Engineer: The target is Protein RecT from Eubacteriales, possibly a single domain of it: MIIVDMVKALEPEIRRALPAVLTPERFTRMALSAINNTPALAECTPMSFIAAMMNAVQLGLEPNTPLGQACMIPYKNKGVLECQFQLGYKGMIDLAYRTGQVQMIQAQIVREYDYFEYQYGLDPKLIHRPGGDGDRGDITFTYGLFRLTNGGFGFEVSNKADMDAFAAKYSKSFGSKYSP

The starting binder is: ESEEDIIEELREAFEDFIESDDGGDPDRFYDVFAALFASLKDNPNSTSFHIVIKLLIRFIIFEKIRDQ

Predicted starting complex, target first:
């Protein structure tokens, strides 16, 4: 009830911040649904809860859906229970597709017993057939590829040395955990 | 250039995110990411979009490796 009262009091600010497809009434229903699904959120400070909801709405995401793209998480901050919005990588993919400019994004791990062939240059190719059942072996490459609706495309292949260098650079606090 | 500045800020937010146990400063990363997509939606020039998509792909690959 306190959160509903705050939403009403902040309606002009919420209305100005909402994407065109969402109304303050839908914002209120989303907020109540989130609390119903995760009752601990009602114990968070109301301002932190509204802020987390606003982050989700500004990104055009509905938190706590079966798609698992985003969620609202209670956490203690200096003894006070606060609500935090978290966007997962699946939510980021959805945001990219919502631009209308992405036809396809794909990221894959290549293993030892897979068939894998690639080339750059004027006739780029990327062919990956995963190995059969059972152990596919160690990671040998990773790749990502994309196609845009305007006809642009690209891909990038990283070998194991590049992957190890990336992990070492960005995983200092987790080096032993991310070591192959 | 504002695109290059935003891309560098996203790279820095991504580095901060993957080096932290609790995801670093997720609000900064998500805010920069969302602002960049909003800008590209209105200005569909593909150059900056290719860079942003490649950074997203590297983030996805990193998460896939962590899940193994």
């Amino acid at each position: 009830m306190i959160i509903v009262d705050m939403v009403k009091a902040l309606e002009p600010e919420i209305r100005r911040a909402l994407p065109a497809v969402l109304t303050p009434e839908r914002f209120t229903r989303m907020a109540l649904s989130a609390i119903n699904n995760t009752p601990a959120l009602a114990e968070c400070t109301p301002m932190s809860f509204i802020a987390a909801m606003m982050n989700a709405v500004q990104l055009g995401l509905e938190p706590n859906t079966p798609l698992g793209q985003a969620c609202m998480i209670p956490y203690k901050n200096k003894g006070v229970l606060e609500c935090q919005f978290q966007l997962g990588y699946k939510g980021m993919i959805d945001l990219a597709y919502r631009t209308g400019q992405v036809q396809m994004i794909q990221a894959q791990i290549v293993r030892e017993y897979d068939y894998f062939e690639y080339q750059y240059g004027l006739d780029p190719k990327l062919i990956h057939r995963p190995g059969g059942d059972g152990d596919r072996g160690d990671i040998t490459f990773t790749y990502g590829l994309f196609r845009l609706t305007n006809g642009g495309f690209g891909f990038e292949v990283s070998n194991k040395a590049d992957m190890d260098a990336f992990a070492a650079k960005y995983s200092k606090s987790f080096g032993s955990k991310y070591s192959p | 250039e504002s695109e290059e500045d935003i891309i560098e800020e996203l790279r820095e937010a991504f580095e901060d995110f993957i080096e932290s146990d609790d995801g670093g400063d997720p609000d900064r990363f998500y805010d920069v990411f969302a602002a960049l997509f909003a800008s590209l939606k209105d200005n569909p020039n593909s150059t900056s979009f290719h860079i942003v998509i490649k950074l997203l792909i590297r983030f996805i690959i990193f998460e896939k490796i962590r899940d193994q």

All structures and binding effects discussed here are computed, not measured.

How does D27E/R66M, in the binder's second and third helices, fare?

Analyst: It is predicted to be harmless but no help. Neither this design nor the start is placed confidently on the target, so there are no contacts to interpret. The start remains the incumbent, the best design so far.

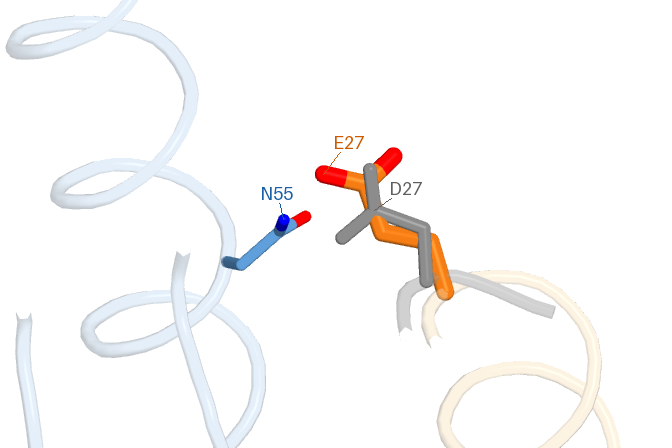
D27E near target N55, with the old side chain gray, the new one orange and target residues blue. Dashes in these pictures mark polar contacts in a single prediction; the description keeps to bonds found in a majority of the models.

Engineer: What about E19K/L56Q, in the first and third helices?

Analyst: Predicted affinity is lower. The pair reverses a charge and makes a hydrophobic side chain polar, but with the binding pose still uncertain, the cause is unclear.

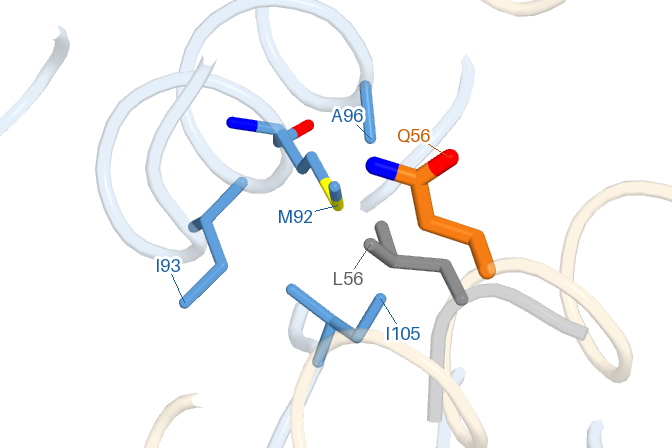
L56Q with target M92, I93, A96 and I105.

Engineer: And D27K/F37M, both in the second helix?

Analyst: That is a large predicted gain, and it becomes the incumbent. A defined pose emerges, with M37 lying against L95, A96 and T99 on a target helix, while K27 has no consistent partner. Flexible methionine may fit there better than a rigid ring, though the charge reversal could also contribute.

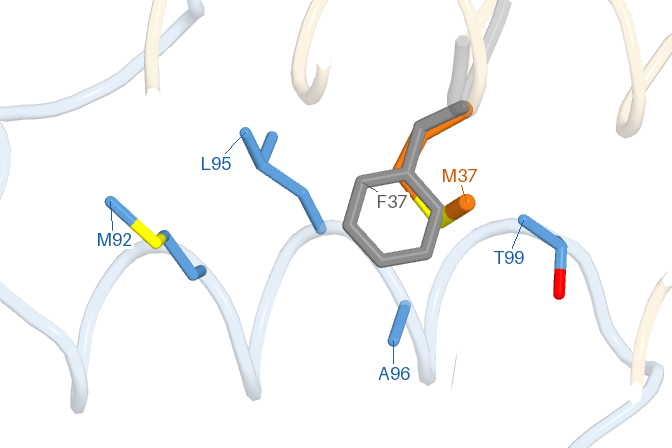
F37M with target M92, L95, A96 and T99.

Engineer: With those carried forward, what does I57Y/I65E do in the third helix?

Analyst: It is predicted to bind more weakly. I57 rests on the target's sheet at I105, G144 and F146. Tyrosine reaches T142, Y143, G144 and E156 instead, hydrogen-bonding to S158, while position 65 moves from target Y178 to I109. The new bond may not repay the lost hydrophobic contacts.

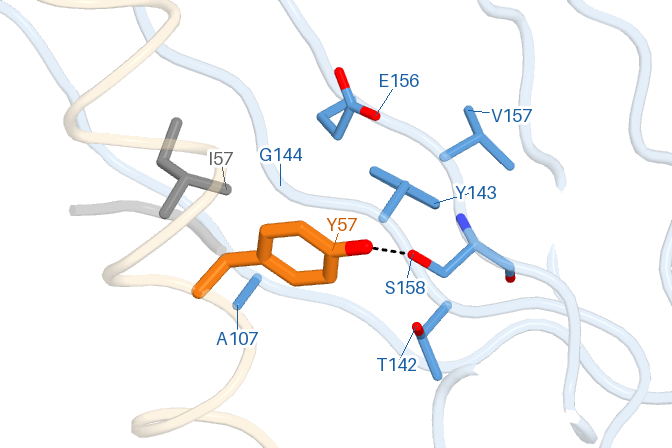
I57Y with target T142, Y143, G144, E156 and S158.

Engineer: What of F59W/F62T, in the same helix?

Analyst: The pair is predicted to be harmful. Tryptophan keeps target M92 and adds Y89, while threonine keeps F166 but trades F174 for A167. The pose shifts, and binder Y30 leaves target L87 and M92. Resizing both aromatic side chains may upset the fit.

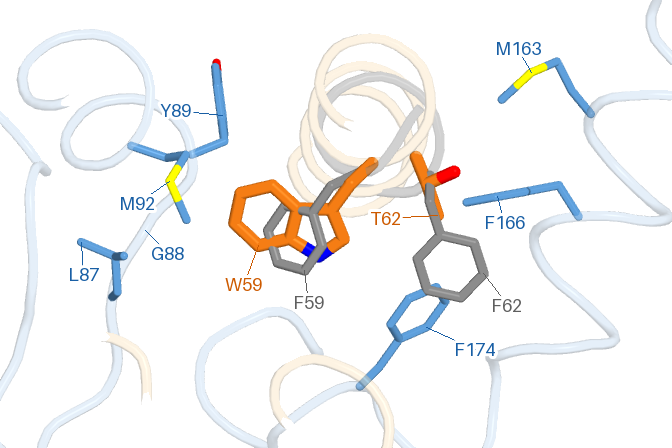
F59W/F62T with target Y89, M92, F166 and F174.

Engineer: How about I18Y/D25N, in the first helix and the following loop?

Analyst: By the model, it is less likely to bind. I18 touches target F166 and Y170, whereas tyrosine retains only F166, perhaps because it is too bulky. Position 25 has no lasting target contact in either form.

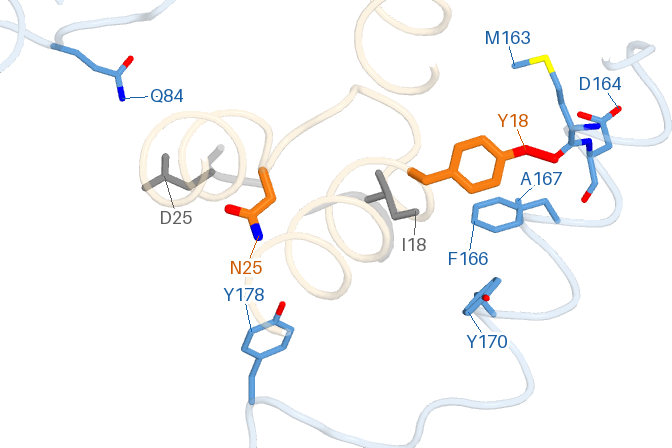
I18Y/D25N with target residues including F166 and Y170.

Engineer: And F49N/R66Q, toward opposite ends of the third helix?

Analyst: This is a predicted loss. F49 covers target T99, Q101, V102 and L148, and small, polar asparagine holds none of them. Q66 only grazes target K177, where arginine had no regular partner. Uncovering the patch at 49 is the likelier cause.

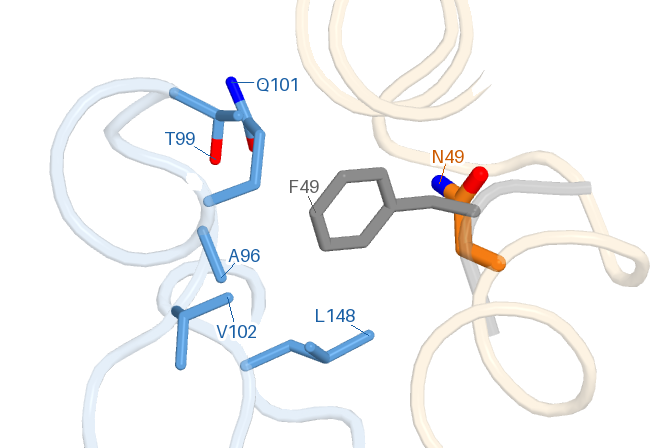
F49N with target T99, Q101, V102 and L148.

Engineer: What happens with E19M/R58K, in the first and third helices?

Analyst: Predicted affinity drops. Methionine leans on target Y170 as glutamate did. R58, however, forms a salt bridge with target E156, while lysine lies against F166 instead. Losing that bridge may matter, as may M37 slipping off target L95.

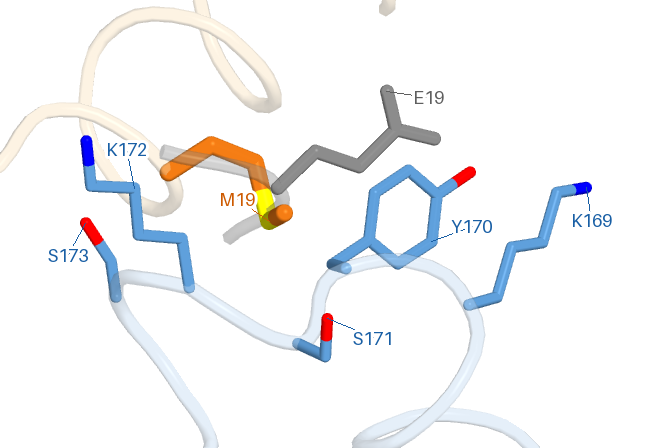
E19M with target K169, Y170 and S173.

Engineer: What about I18L alone?

Analyst: It is predicted to be harmful. Leucine meets the same target F166 and Y170, although binder F49 loses target T99 and I53 loses I105. Isoleucine's branching may seat the binder better, but the local contacts do not explain the difference.

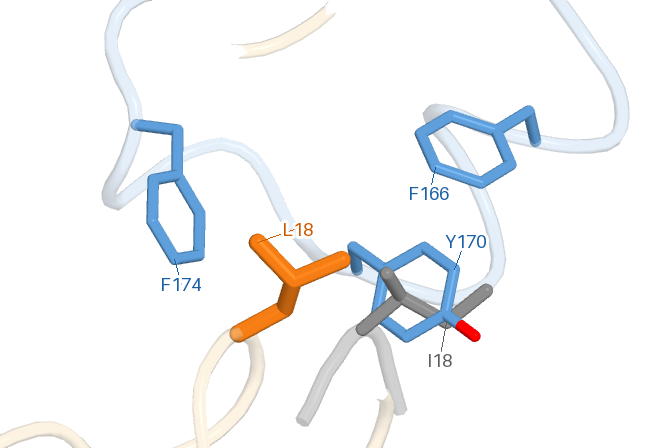
I18L with target F166, Y170 and F174.

Engineer: And Q68Y, at the binder's C-terminus?

Analyst: Predicted affinity is about the same, so the incumbent stays. Glutamine's hydrogen bond to target R111 gives way to a ring resting on I109 and I139. The polar and hydrophobic interactions may roughly offset each other.

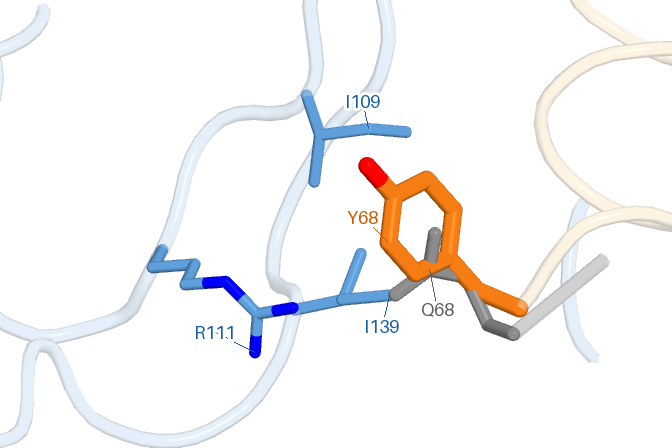
Q68Y with target I109, R111 and I139.

Engineer: How does S20D/R66E do, just after the first helix and late in the third?

Analyst: It is predicted to bind far more weakly. The backbone of S20 hydrogen-bonds to target S173, which aspartate merely brushes. Position 66 stays without a firm partner, and binder I53 and I57 both lose target I105. The lost contacts or the added negative charge could be responsible.

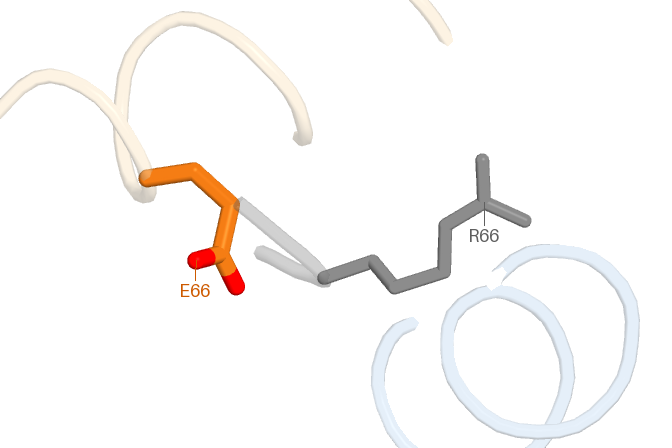
R66E with the old binder laid onto the new pose and no target residue close enough to draw.

Engineer: What about G23S/Q68M, both outside the helices?

Analyst: The model makes binding less likely. Methionine, like tyrosine, exchanges the bond to target R111 for contact with I109 and I139. Position 23 stays out of steady contact. Since tyrosine was tolerated at 68, losing glycine's loop flexibility is a plausible cause, though untested alone.

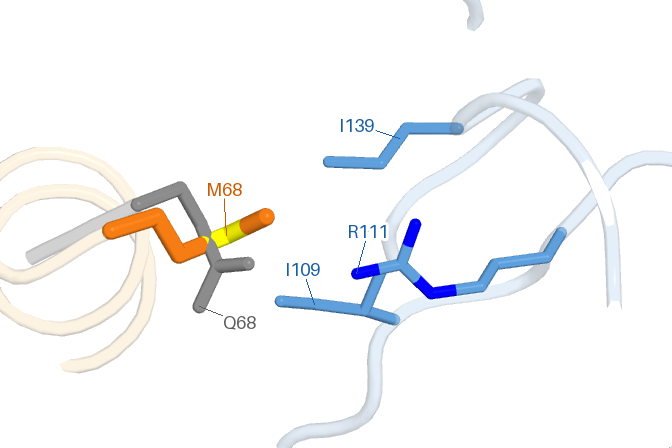
Q68M with target I109, R111 and I139.

Engineer: And F49L/L56F, in the third helix?

Analyst: That is predicted to be helpful, and both substitutions join the incumbent. Leucine at 49 keeps target Q101 and L148 while releasing T99 and V102. At 56, leucine touched only target M92, but phenylalanine also reaches I93 and I105. The pose shifts, bringing binder F17 onto target F166 and H50 onto L148 and G152. The ring may fill a hydrophobic space between helix and sheet, though the two effects cannot be separated.

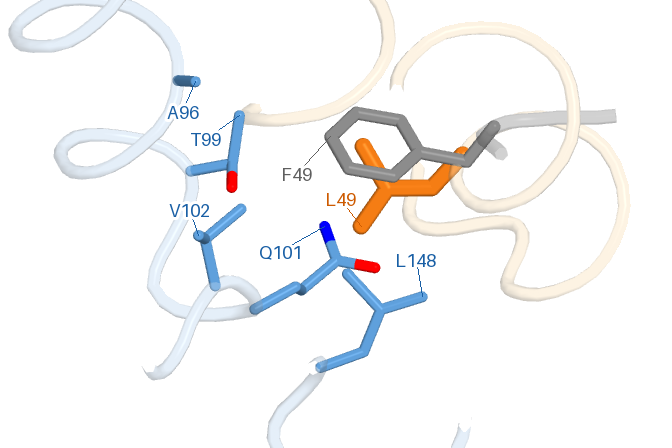
F49L with target T99, Q101, V102 and L148.

Engineer: From there, what does M37L do in the second helix?

Analyst: It brings a large predicted loss. Leucine still touches target L95, A96 and T99, while binder K41 loses T99 and H50 gains a hydrogen bond to the backbone of target F153. Those changes hardly explain the size of the effect. Methionine's slender, unbranched chain may fit where leucine, and perhaps the original phenylalanine, cannot settle.

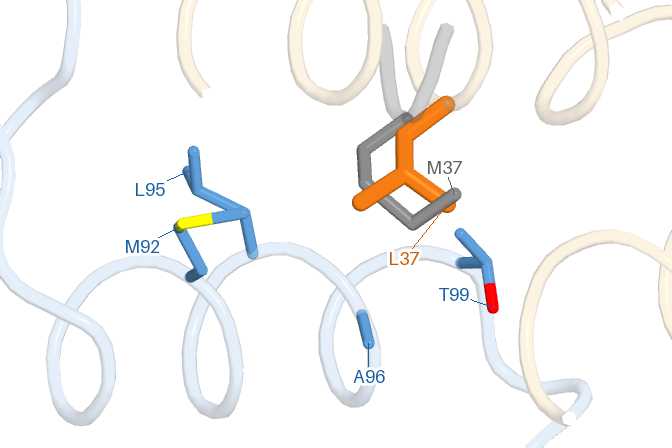
M37L with target L95, A96 and T99.

Engineer: And Y30A, in the same helix?

Analyst: The design is predicted to bind more tightly and becomes the incumbent. Tyrosine touches target Q86, L87 and M92, and alanine keeps the hydrophobic two. Binder I60 gains target I93, while H50 loses G152. Removing the ring may relieve crowding and let the helices settle.

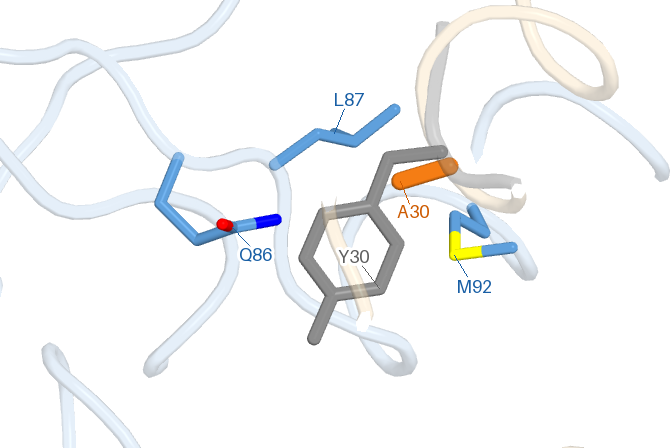
Y30A with target Q86, L87 and M92.

Engineer: What about K27V/L49V, in the second and third helices?

Analyst: Predicted affinity is lower. In the incumbent, K27 lies along target Q84 and hydrogen-bonds to the backbone of F85. Valine instead meets target N55, Q58 and L59, while V49 keeps only L148. The pose shifts and binder A30 leaves target L87 and M92, suggesting that the shorter side chains anchor it less well.

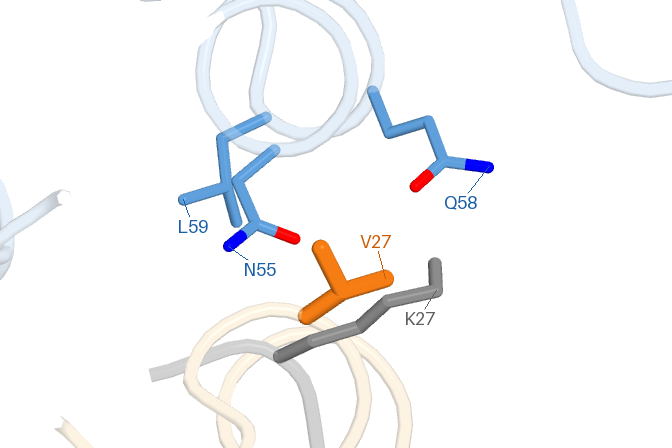
K27V with target N55, Q58 and L59, the old binder laid onto the new pose.

Engineer: Which design is best overall?

Analyst: The one carrying D27K/Y30A/F37M/F49L/L56F, with a confidently modelled interface and a large predicted gain over the start. Its sequence is: ESEEDIIEELREAFEDFIESDDGGDPKRFADVFAALMASLKDNPNSTSLHIVIKLFIRFIIFEKIRDQ

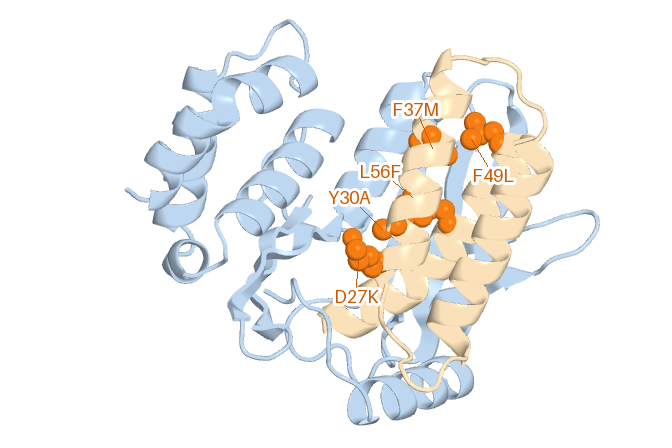
The final complex, with the target pale blue, the binder pale orange and side chains that differ from the start as orange spheres.

Engineer: So what does this target want from a binder?

Analyst: The predictions favor closely fitted hydrophobic side chains along the target helix spanning M92 to T99 and the neighboring sheet. The clearest preferences, from single substitutions, are methionine over leucine at binder position 37, alanine over tyrosine at 30, and isoleucine over leucine at 18, beside target F166.

Paired substitutions give less certain support to phenylalanine at 56, against target M92, I93 and I105, and leucine at 49, against L148. Binder I53, I57 and I61 cover the sheet, while F59 meets target M92 and F62 meets F166. Polar contacts complete the modelled interface: binder K27 bonds to the backbone of target F85, K54 forms a salt bridge with E156, and Q68 bonds to R111, although tyrosine is tolerated at 68.

The predictions argue against assuming that a similar or larger side chain will fit as well. With the caveat that these changes came in pairs, they also disfavor a small polar residue at 49, tyrosine at 18 or 57, and added acids at 20 and 66.